# Mutating a minibinder against an alphaproteobacterial asparaginase

The target was an asparaginase from Alphaproteobacteria, possibly a single domain of it: MESVHVIITGGTIDSSYSPAEETARPNEYTVIPTYLMEKIKPYPALSFETICMLDSGDITDGIRNQIAEAIRKSQSRKIVITHGTNTMQKTAEYLAALPDVVQKTVILTGAMIPIKEFAMSDGGFNLGFALAEALSRPAGVYVCMNACTFPAGCVTKNFAAGRFEGLSS

The starting minibinder was: MRSKEELKKLIEELWKEIKELYKEFIKTKDEKEKKEIKKKAKEKLELINEYVKEGGLQAGDVAPDFGSFFFEIL

The two are predicted to dock like this:
């Protein structure tokens, strides 16, 4: 089984409650490697790379290009990206427009509730789902949220329902 | 017909209103007031979805600069 390279950008999945801001904010350091390697202990080999620790609203196209470069340089054909949910669709579409990036299986995922401090987080569920889909899906860029896999360009966040949904034309 | 620019501005104002409702929600102890704040926030979120659809906008282009944890509380 191929290894999976996990690219980390922050988002709510990698956040903690900030009393000063009265909401969740990205941690100084990612908790994803500790969570996966020490608590989950998955059989597939994992590698990790942190690009940034930002809410998705702060992710620029410059950062999206850094993500693309990390994908290109990885020896893995299977990529999982942890990303904030608000602009995940935008990053997925950016990556899917790159002819070389779409030659790998690239999954974006995140969470509505932080993993750290929240026993009822959706983050662990989404990470597990994304890992499984990364190992089984053909090359392309996908969003994995809400127990569904959406091809890039075919997904949007429904703000009112608090979940991702497929675009039908 | 409203332009994409007009719709983006309307959505930005709705996000500001939702953020203020969130601040009010976390400080309110009365359950009736909490339910009313949730209702107002939901109505504004539904308007955002309608404006995104009307303008053919990408949700990521009009998303707020604050994280999704806010929605878990509401």
């Amino acid at each position: 089984m191929e290894s999976v390279h996990v690219i980390i950008t922050g988002g709510t999945i990698d956040s903690s409650y900030s009393p000063a801001e009265e909401t969740a904010r990205p941690n100084e350091y990612t908790v994803i490697p500790t969570y996966l390697m020490e608590k989950i202990k998955p059989y597939p080999a994992l590698s990790f790379e942190t690009i940034c620790m930002l809410d998705s609203g702060d992710i620029t196209d410059g950062i999206r290009n850094q993500i693309a470069e990390a994908i290109r340089k990885s020896q893995s054909r299977k990529i999982v990206i942890t990303h904030g949910t608000n602009t995940m669709q935008k990053t997925a579409e950016y990556l899917a427009a790159l002819p070389d990036v779409v030659q790998k299986t690239v999954i974006l995922t995140g969470a509505m509730i932080p993993i750290k401090e929240f026993a009822m987080s959706d983050g662990g569920f989404n990470l597990g789902f994304a890992l499984a889909e990364a190992l089984s899906r053909p090359a392309g860029v996908y969003v994995c949220m809400n127990a569904c896999t959406f091809p890039a360009g075919c997904v949007t966040k429904n703000f009112a329902a608090g979940r991702f949904e497929g675009l039908s034309s | 017909m409203r332009s994409k620019e007009e719709l983006k501005k309307l959505i930005e104002e709705l996000w500001k209103e939702i953020k203020e409702l969130y601040k009010e929600f976390i400080k309110t102890k009365d359950e009736k007031e909490k339910k009313e704040i949730k209702k107002k926030a939901k109505e504004k979120l539904e308007l955002i979805n309608e404006y995104v659809k009307e303008g053919g906008l990408q949700a990521g282009d009009v998303a707020p600069d604050f994280g999704s944890f806010f929605f878990e509380i509401l």

All structures and outcomes here are computed predictions, and none was checked by experiment.

## 1. Q58R and S68N

In the starting design, the first reference, binder loop residue Gln58 hydrogen-bonded to target Glu93, and Ser68 in helix 3 to target Thr12. Mutating both left predicted binding about the same, so neither change was kept.

Arg58 formed a salt bridge with Glu93, while Asn68 bonded to target Thr85 and Lys157. Binder Phe69 lost contact with target Phe118, so gains and losses may have cancelled out.

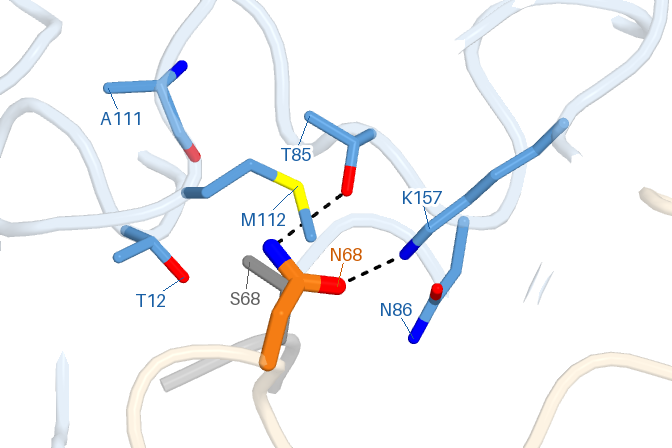
S68N, with the old side chain in gray, the new one in orange, and target residues including Thr12, Thr85 and Lys157 in blue. In every panel, a dashed line is a polar contact in that particular model; a bond that most other predictions lack is treated as absent in the text.

## 2. I48R and S68E

Binder Ile48, in helix 2, rested against target Phe159, and Ser68 had its hydrogen bond to target Thr12. This pair was predicted to impair binding severely.

The variant could not be placed reliably, leaving its contacts unknown. Arginine may be a poor substitute for compact hydrophobic packing beside Phe159, although the new charge at position 68 could also have been responsible.

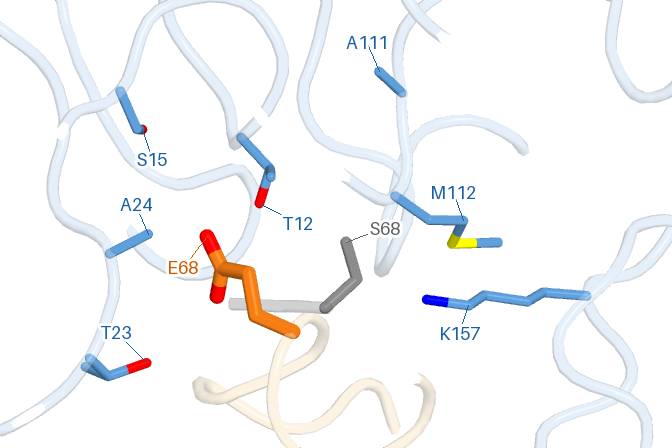
S68E, overlaid on the reference pose, near target Thr12, Met112 and Lys157.

## 3. L45R and F69T

Leu45 in binder helix 2 lay against target Phe159 and Ala160, while Phe69 in helix 3 contacted target Ala24, Pro114 and Phe118. The variant was a far poorer predicted binder than the reference.

No trustworthy binding geometry emerged. Each mutation put a polar side chain at a largely nonpolar patch, plausibly weakening separate parts of the interface at once.

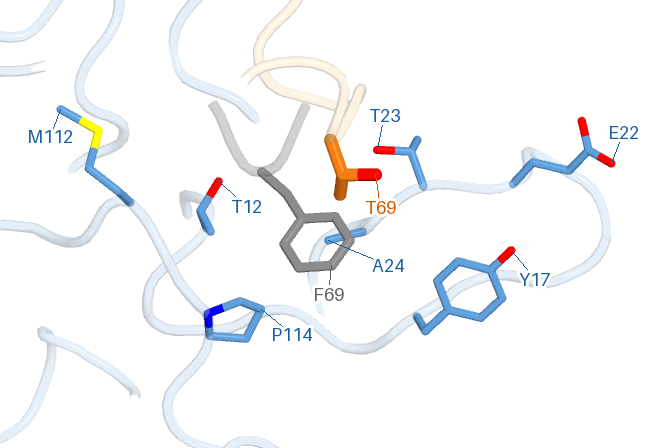
F69T, superimposed on the reference pose, beside target Tyr17, Ala24 and Pro114.

## 4. K42V and A59Q

The binder's Lys42, in helix 2, touched target Ala160, and its loop residue Ala59 touched target Phe159. Together, the replacements were expected to hurt binding.

The pose was too uncertain to interpret. Glutamine may have been too long for the space around position 59, or valine, which also favors helices less than lysine, too short to reach Ala160.

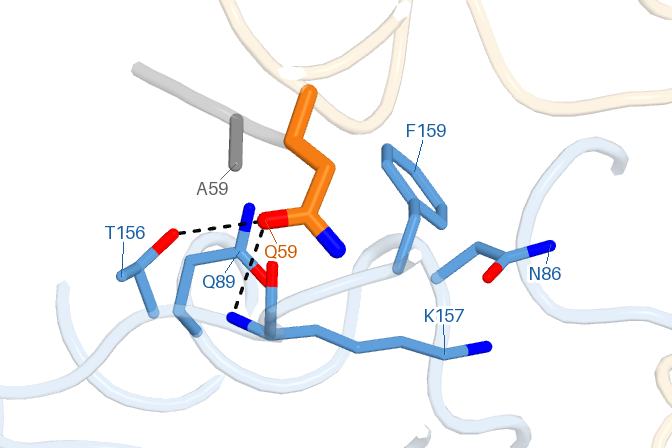
A59Q among target Gln89, Thr156, Lys157 and Phe159.

## 5. P64I and S68F

Pro64 in the binder's loop sat against target Asn86, and binder Ser68 bonded to target Thr12. With larger hydrophobic residues at both sites, the variant underperformed in silico.

Its placement was unresolved. Losing proline could have loosened the loop, and phenylalanine brought bulk without serine's hydrogen-bonding hydroxyl.

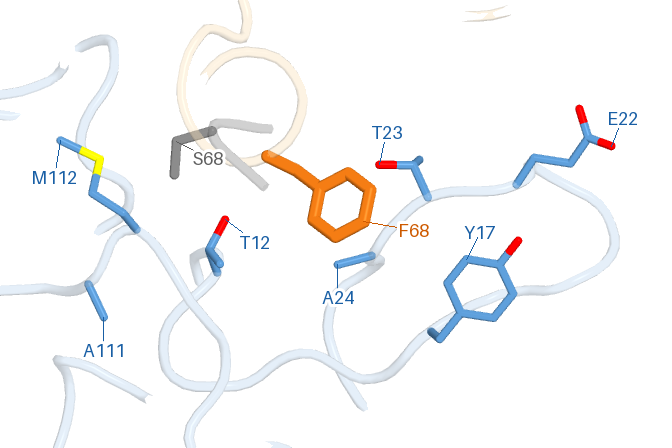
S68F, mapped onto the reference pose, with target Thr12, Ala24 and Met112.

## 6. L45F and F70W

Binder Leu45 contacted target Phe159 and Ala160, whereas Phe70 in helix 3 only grazed target Thr23. Enlarging both was predicted to impair binding.

There was no dependable complex to inspect. Both sites stayed hydrophobic, which suggests that size or shape mattered at one or both.

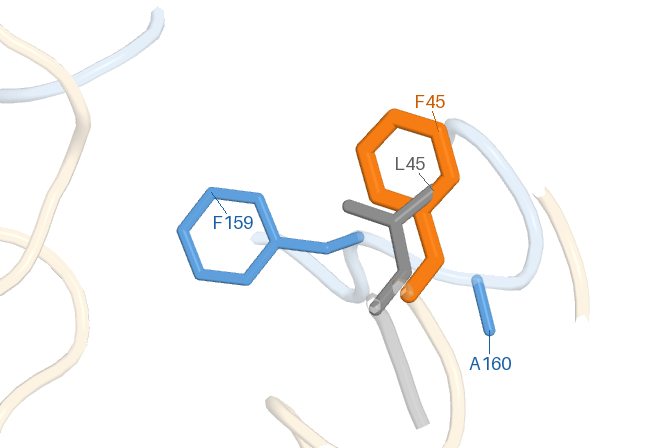
L45F beside target Phe159 and Ala160.

## 7. A59G and D61L

Within the binder's loop, Ala59 touched target Phe159 and Asp61 made a salt bridge with target Lys90. The double mutation gave a poorer predicted binder.

Although the binding mode was unclear, leucine could not have preserved the salt bridge. Glycine also removed a methyl group and may have made the loop too flexible.

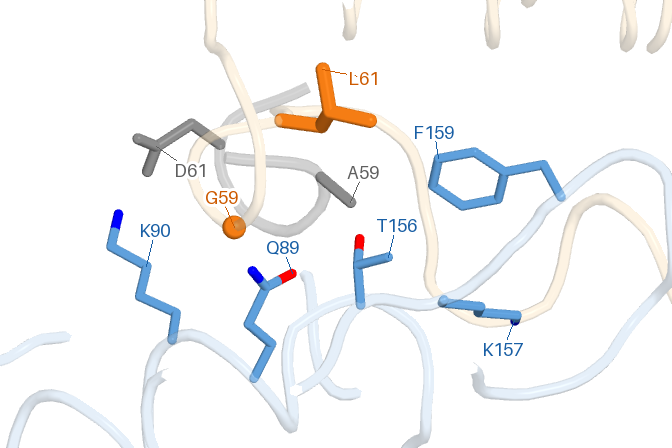
A59G and D61L, overlaid on the reference pose, near target Gln89, Lys90 and Phe159.

## 8. L45W and F69M

These mutations replaced binder Leu45, next to target Phe159 and Ala160, and binder Phe69, next to target Ala24, Pro114 and Phe118. In silico, the variant underperformed by a wide margin, and the starting design remained the reference.

Its contacts could not be assigned with confidence. Hydrophobicity alone apparently did not suffice: tryptophan may have crowded its site, or flexible methionine may have fitted less well than a flat ring.

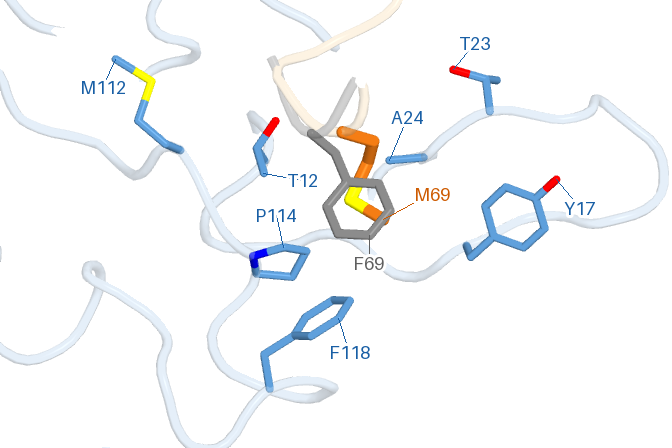
F69M with target Tyr17, Ala24, Pro114 and Phe118.

## 9. A59S and F71Y

Binder Ala59 lay against target Phe159, and Phe71 in helix 3 against target Lys157. Adding a hydroxyl to each was predicted to improve binding, and this variant became the reference.

Ser59 kept the Phe159 contact and hydrogen-bonded to target Gln89, Thr156 and the Lys157 backbone. Tyr71 bonded to the Phe159 backbone and nestled against target Met112 and Gly162. Elsewhere, binder Lys27 gained a salt bridge to target Glu22, while binder Tyr22 and Gln58 lost hydrogen bonds. The hydroxyls probably satisfied nearby polar groups with little change in shape, but their contributions could not be separated.

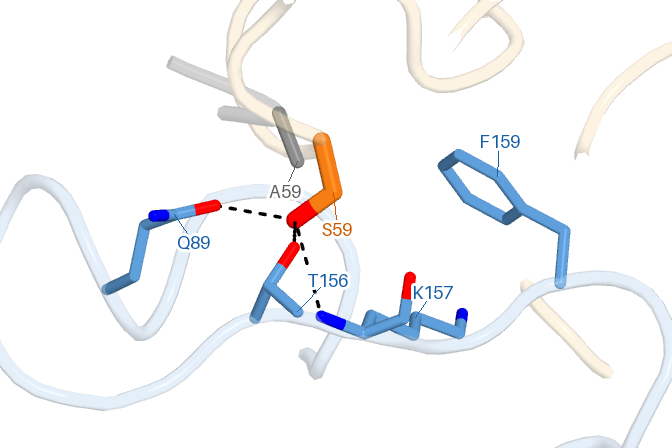
A59S surrounded by target Gln89, Thr156, Lys157 and Phe159.

## 10. N49D and Q58K

Asn49 in binder helix 2 hydrogen-bonded to target Asn158 and the backbone of Phe159 and Ala160. Binder Gln58 now only brushed target Gln89. The variant outperformed the reference in silico and replaced it, carrying A59S and F71Y along.

Asp49 retained the backbone bonds, and Lys58 formed a salt bridge with target Glu93, though binder Lys27 lost its own. A carboxylate is a good acceptor for backbone NH groups, which may explain the fit. Arg58 had also paired with Glu93 in variant 1 without a net gain, so that bridge need not have been decisive.

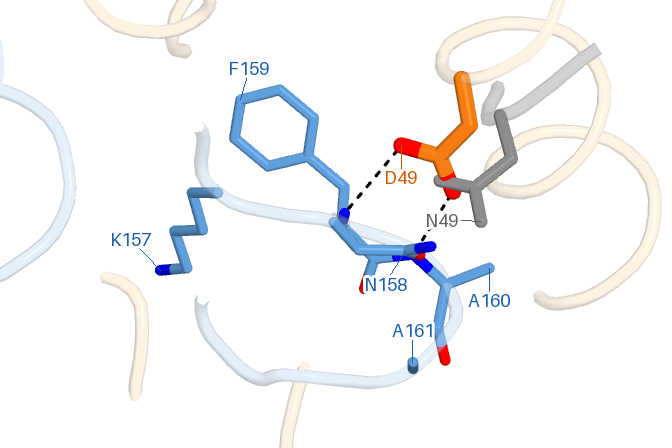
N49D alongside target Asn158, Phe159 and Ala160.

## 11. I26E and P64S

Ile26 in binder helix 1 leaned on target Glu22, and binder Pro64 on target Asn86. These mutations were expected to hurt binding greatly.

Glu26 found a hydrogen bond to target Tyr17 but sat close to the negative charge of Glu22. Ser64 bonded to Asn86 through its own backbone. Charge repulsion, a floppier loop or both probably outweighed the new bonds.

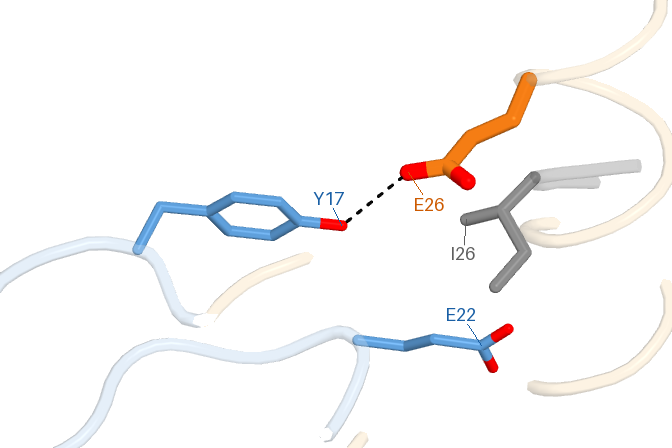
I26E next to target Tyr17 and Glu22.

## 12. K42H and K58F

Binder Lys42 touched target Ala160, and binder Lys58 paired with target Glu93. Replacing both lysines produced a much poorer predicted binder.

His42 still reached Ala160, but Phe58 made only glancing contacts. The Glu93 salt bridge disappeared, as did the bond from binder Gly60's backbone to target Gln89. A new bridge between binder Glu72 and target Lys157 apparently did not compensate. The losses pointed toward position 58, without excluding a cost from histidine.

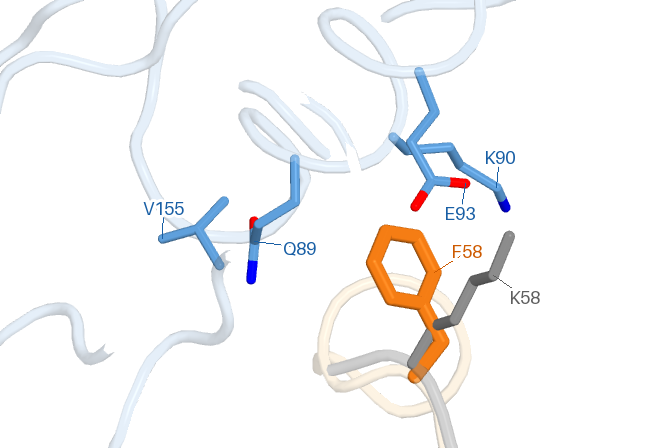
K58F near target Gln89, Glu93 and Val155.

## 13. G60A and F69S

Gly60 in the binder's loop bonded through its backbone to target Gln89. Binder Phe69 spanned target Tyr17, Thr23, Ala24, Pro114 and Phe118. The combination was predicted to impair binding.

Ala60 lost the backbone bond. Ser69 hydrogen-bonded to Thr23 and the Ala24 backbone but gave up the ring's broad packing. That was probably a poor trade, and the added methyl at position 60 may also have disturbed the loop.

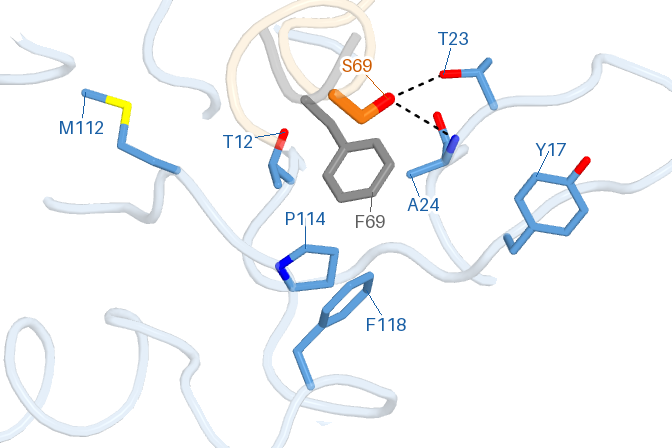
F69S with target Thr23, Ala24, Pro114 and Phe118.

## 14. K42N and L45Q

On binder helix 2, Lys42 and Leu45 both contacted target Ala160, and Leu45 also met target Phe159. With amides at both positions, the variant underperformed badly in silico.

It lacked a reliable pose. Every variant that replaced Leu45 had fared worse, consistent with a preference for leucine's shape and nonpolar surface, though each carried a second mutation.

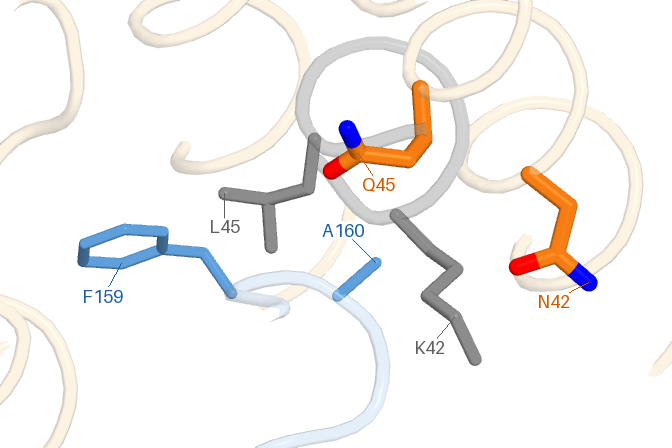
L45Q and K42N beside target Phe159 and Ala160.

## 15. Y22F and D49E

Tyr22 in binder helix 1 hydrogen-bonded to the backbone of target Glu22, and binder Asp49 to that of target Phe159 and Ala160. These conservative mutations were expected to hurt binding.

Lacking the hydroxyl, Phe22 lost its bond. Glu49 kept the bond to Phe159, lost the one to Ala160 and approached the like-charged target Glu165. Binder Lys53 gained a salt bridge with Glu165, but the missing bonds and repulsion probably mattered more.

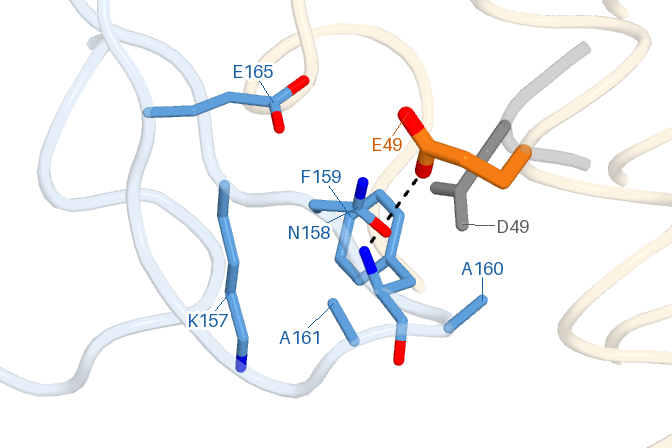
D49E near target Phe159, Ala160 and Glu165.

## 16. S68N and F70D

In the reference, still variant 10, binder Ser68 only skimmed target Thr12 and nearby residues, and binder Phe70 hardly reached target Thr23. The variant was a better predicted binder, and both mutations were kept.

Asn68 hydrogen-bonded to Thr12 and Asp70 to Thr23. Target Lys157 also gained packing from binder Tyr71 and a salt bridge from binder Glu72. Turning marginal contacts into polar bonds may have seated helix 3 better. S68N had appeared in variant 1 with another partner and background, so neither mutation could be credited alone.

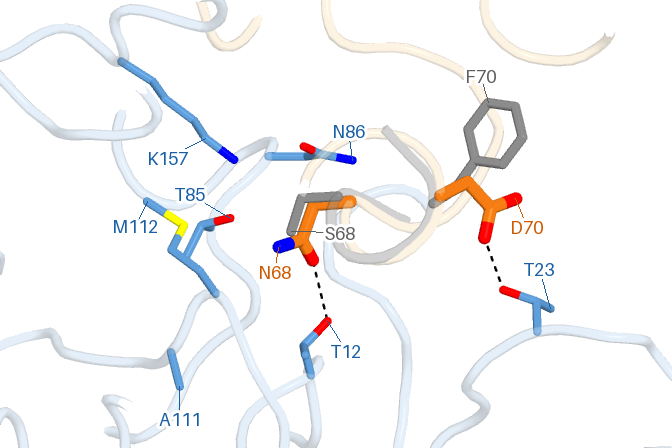
S68N and F70D with target Thr12, Thr23 and Lys157.

## The resulting design

Variant 16 was the best overall and a far better predicted binder than the start, carrying N49D, Q58K, A59S, S68N, F70D and F71Y.

Its sequence was: MRSKEELKKLIEELWKEIKELYKEFIKTKDEKEKKEIKKKAKEKLELIDEYVKEGGLKSGDVAPDFGNFDYEIL

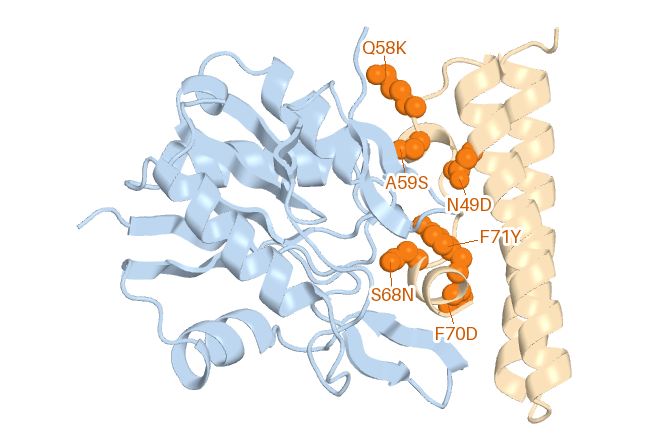
The whole final complex, with the target in pale blue, the binder in pale orange and side chains that differ from the start as orange spheres.

## What this target wants from a binder

The predictions favored well-fitted hydrophobic packing at two sites: binder Trp15, Leu45 and Ile48 around target Phe159, and binder Phe69 across target Tyr17, Ala24, Pro114 and Phe118.

Around these, they favored polar side chains of suitable reach. On the binder, that meant a short acceptor at 49 for the target's Phe159 and Ala160 backbone, a small hydroxyl at 59 for target Gln89 and Thr156, and tyrosine at 71 beside target Lys157. Binder Asn68 and Asp70 served target Thr12 and Thr23. Binder Lys58, Asp61 and Glu72 complemented the charges of target Glu93, Lys90 and Lys157, respectively.

Because mutations came in pairs, warnings about single positions remain inferences. The predictions disfavored resizing the binder's hydrophobic anchors or making them polar, replacing Gly60 or Pro64 in its loop, and swapping salt-bridging residues for nonpolar ones. They also disfavored glutamate at binder positions 26 and 49, where it approached target Glu22 and Glu165.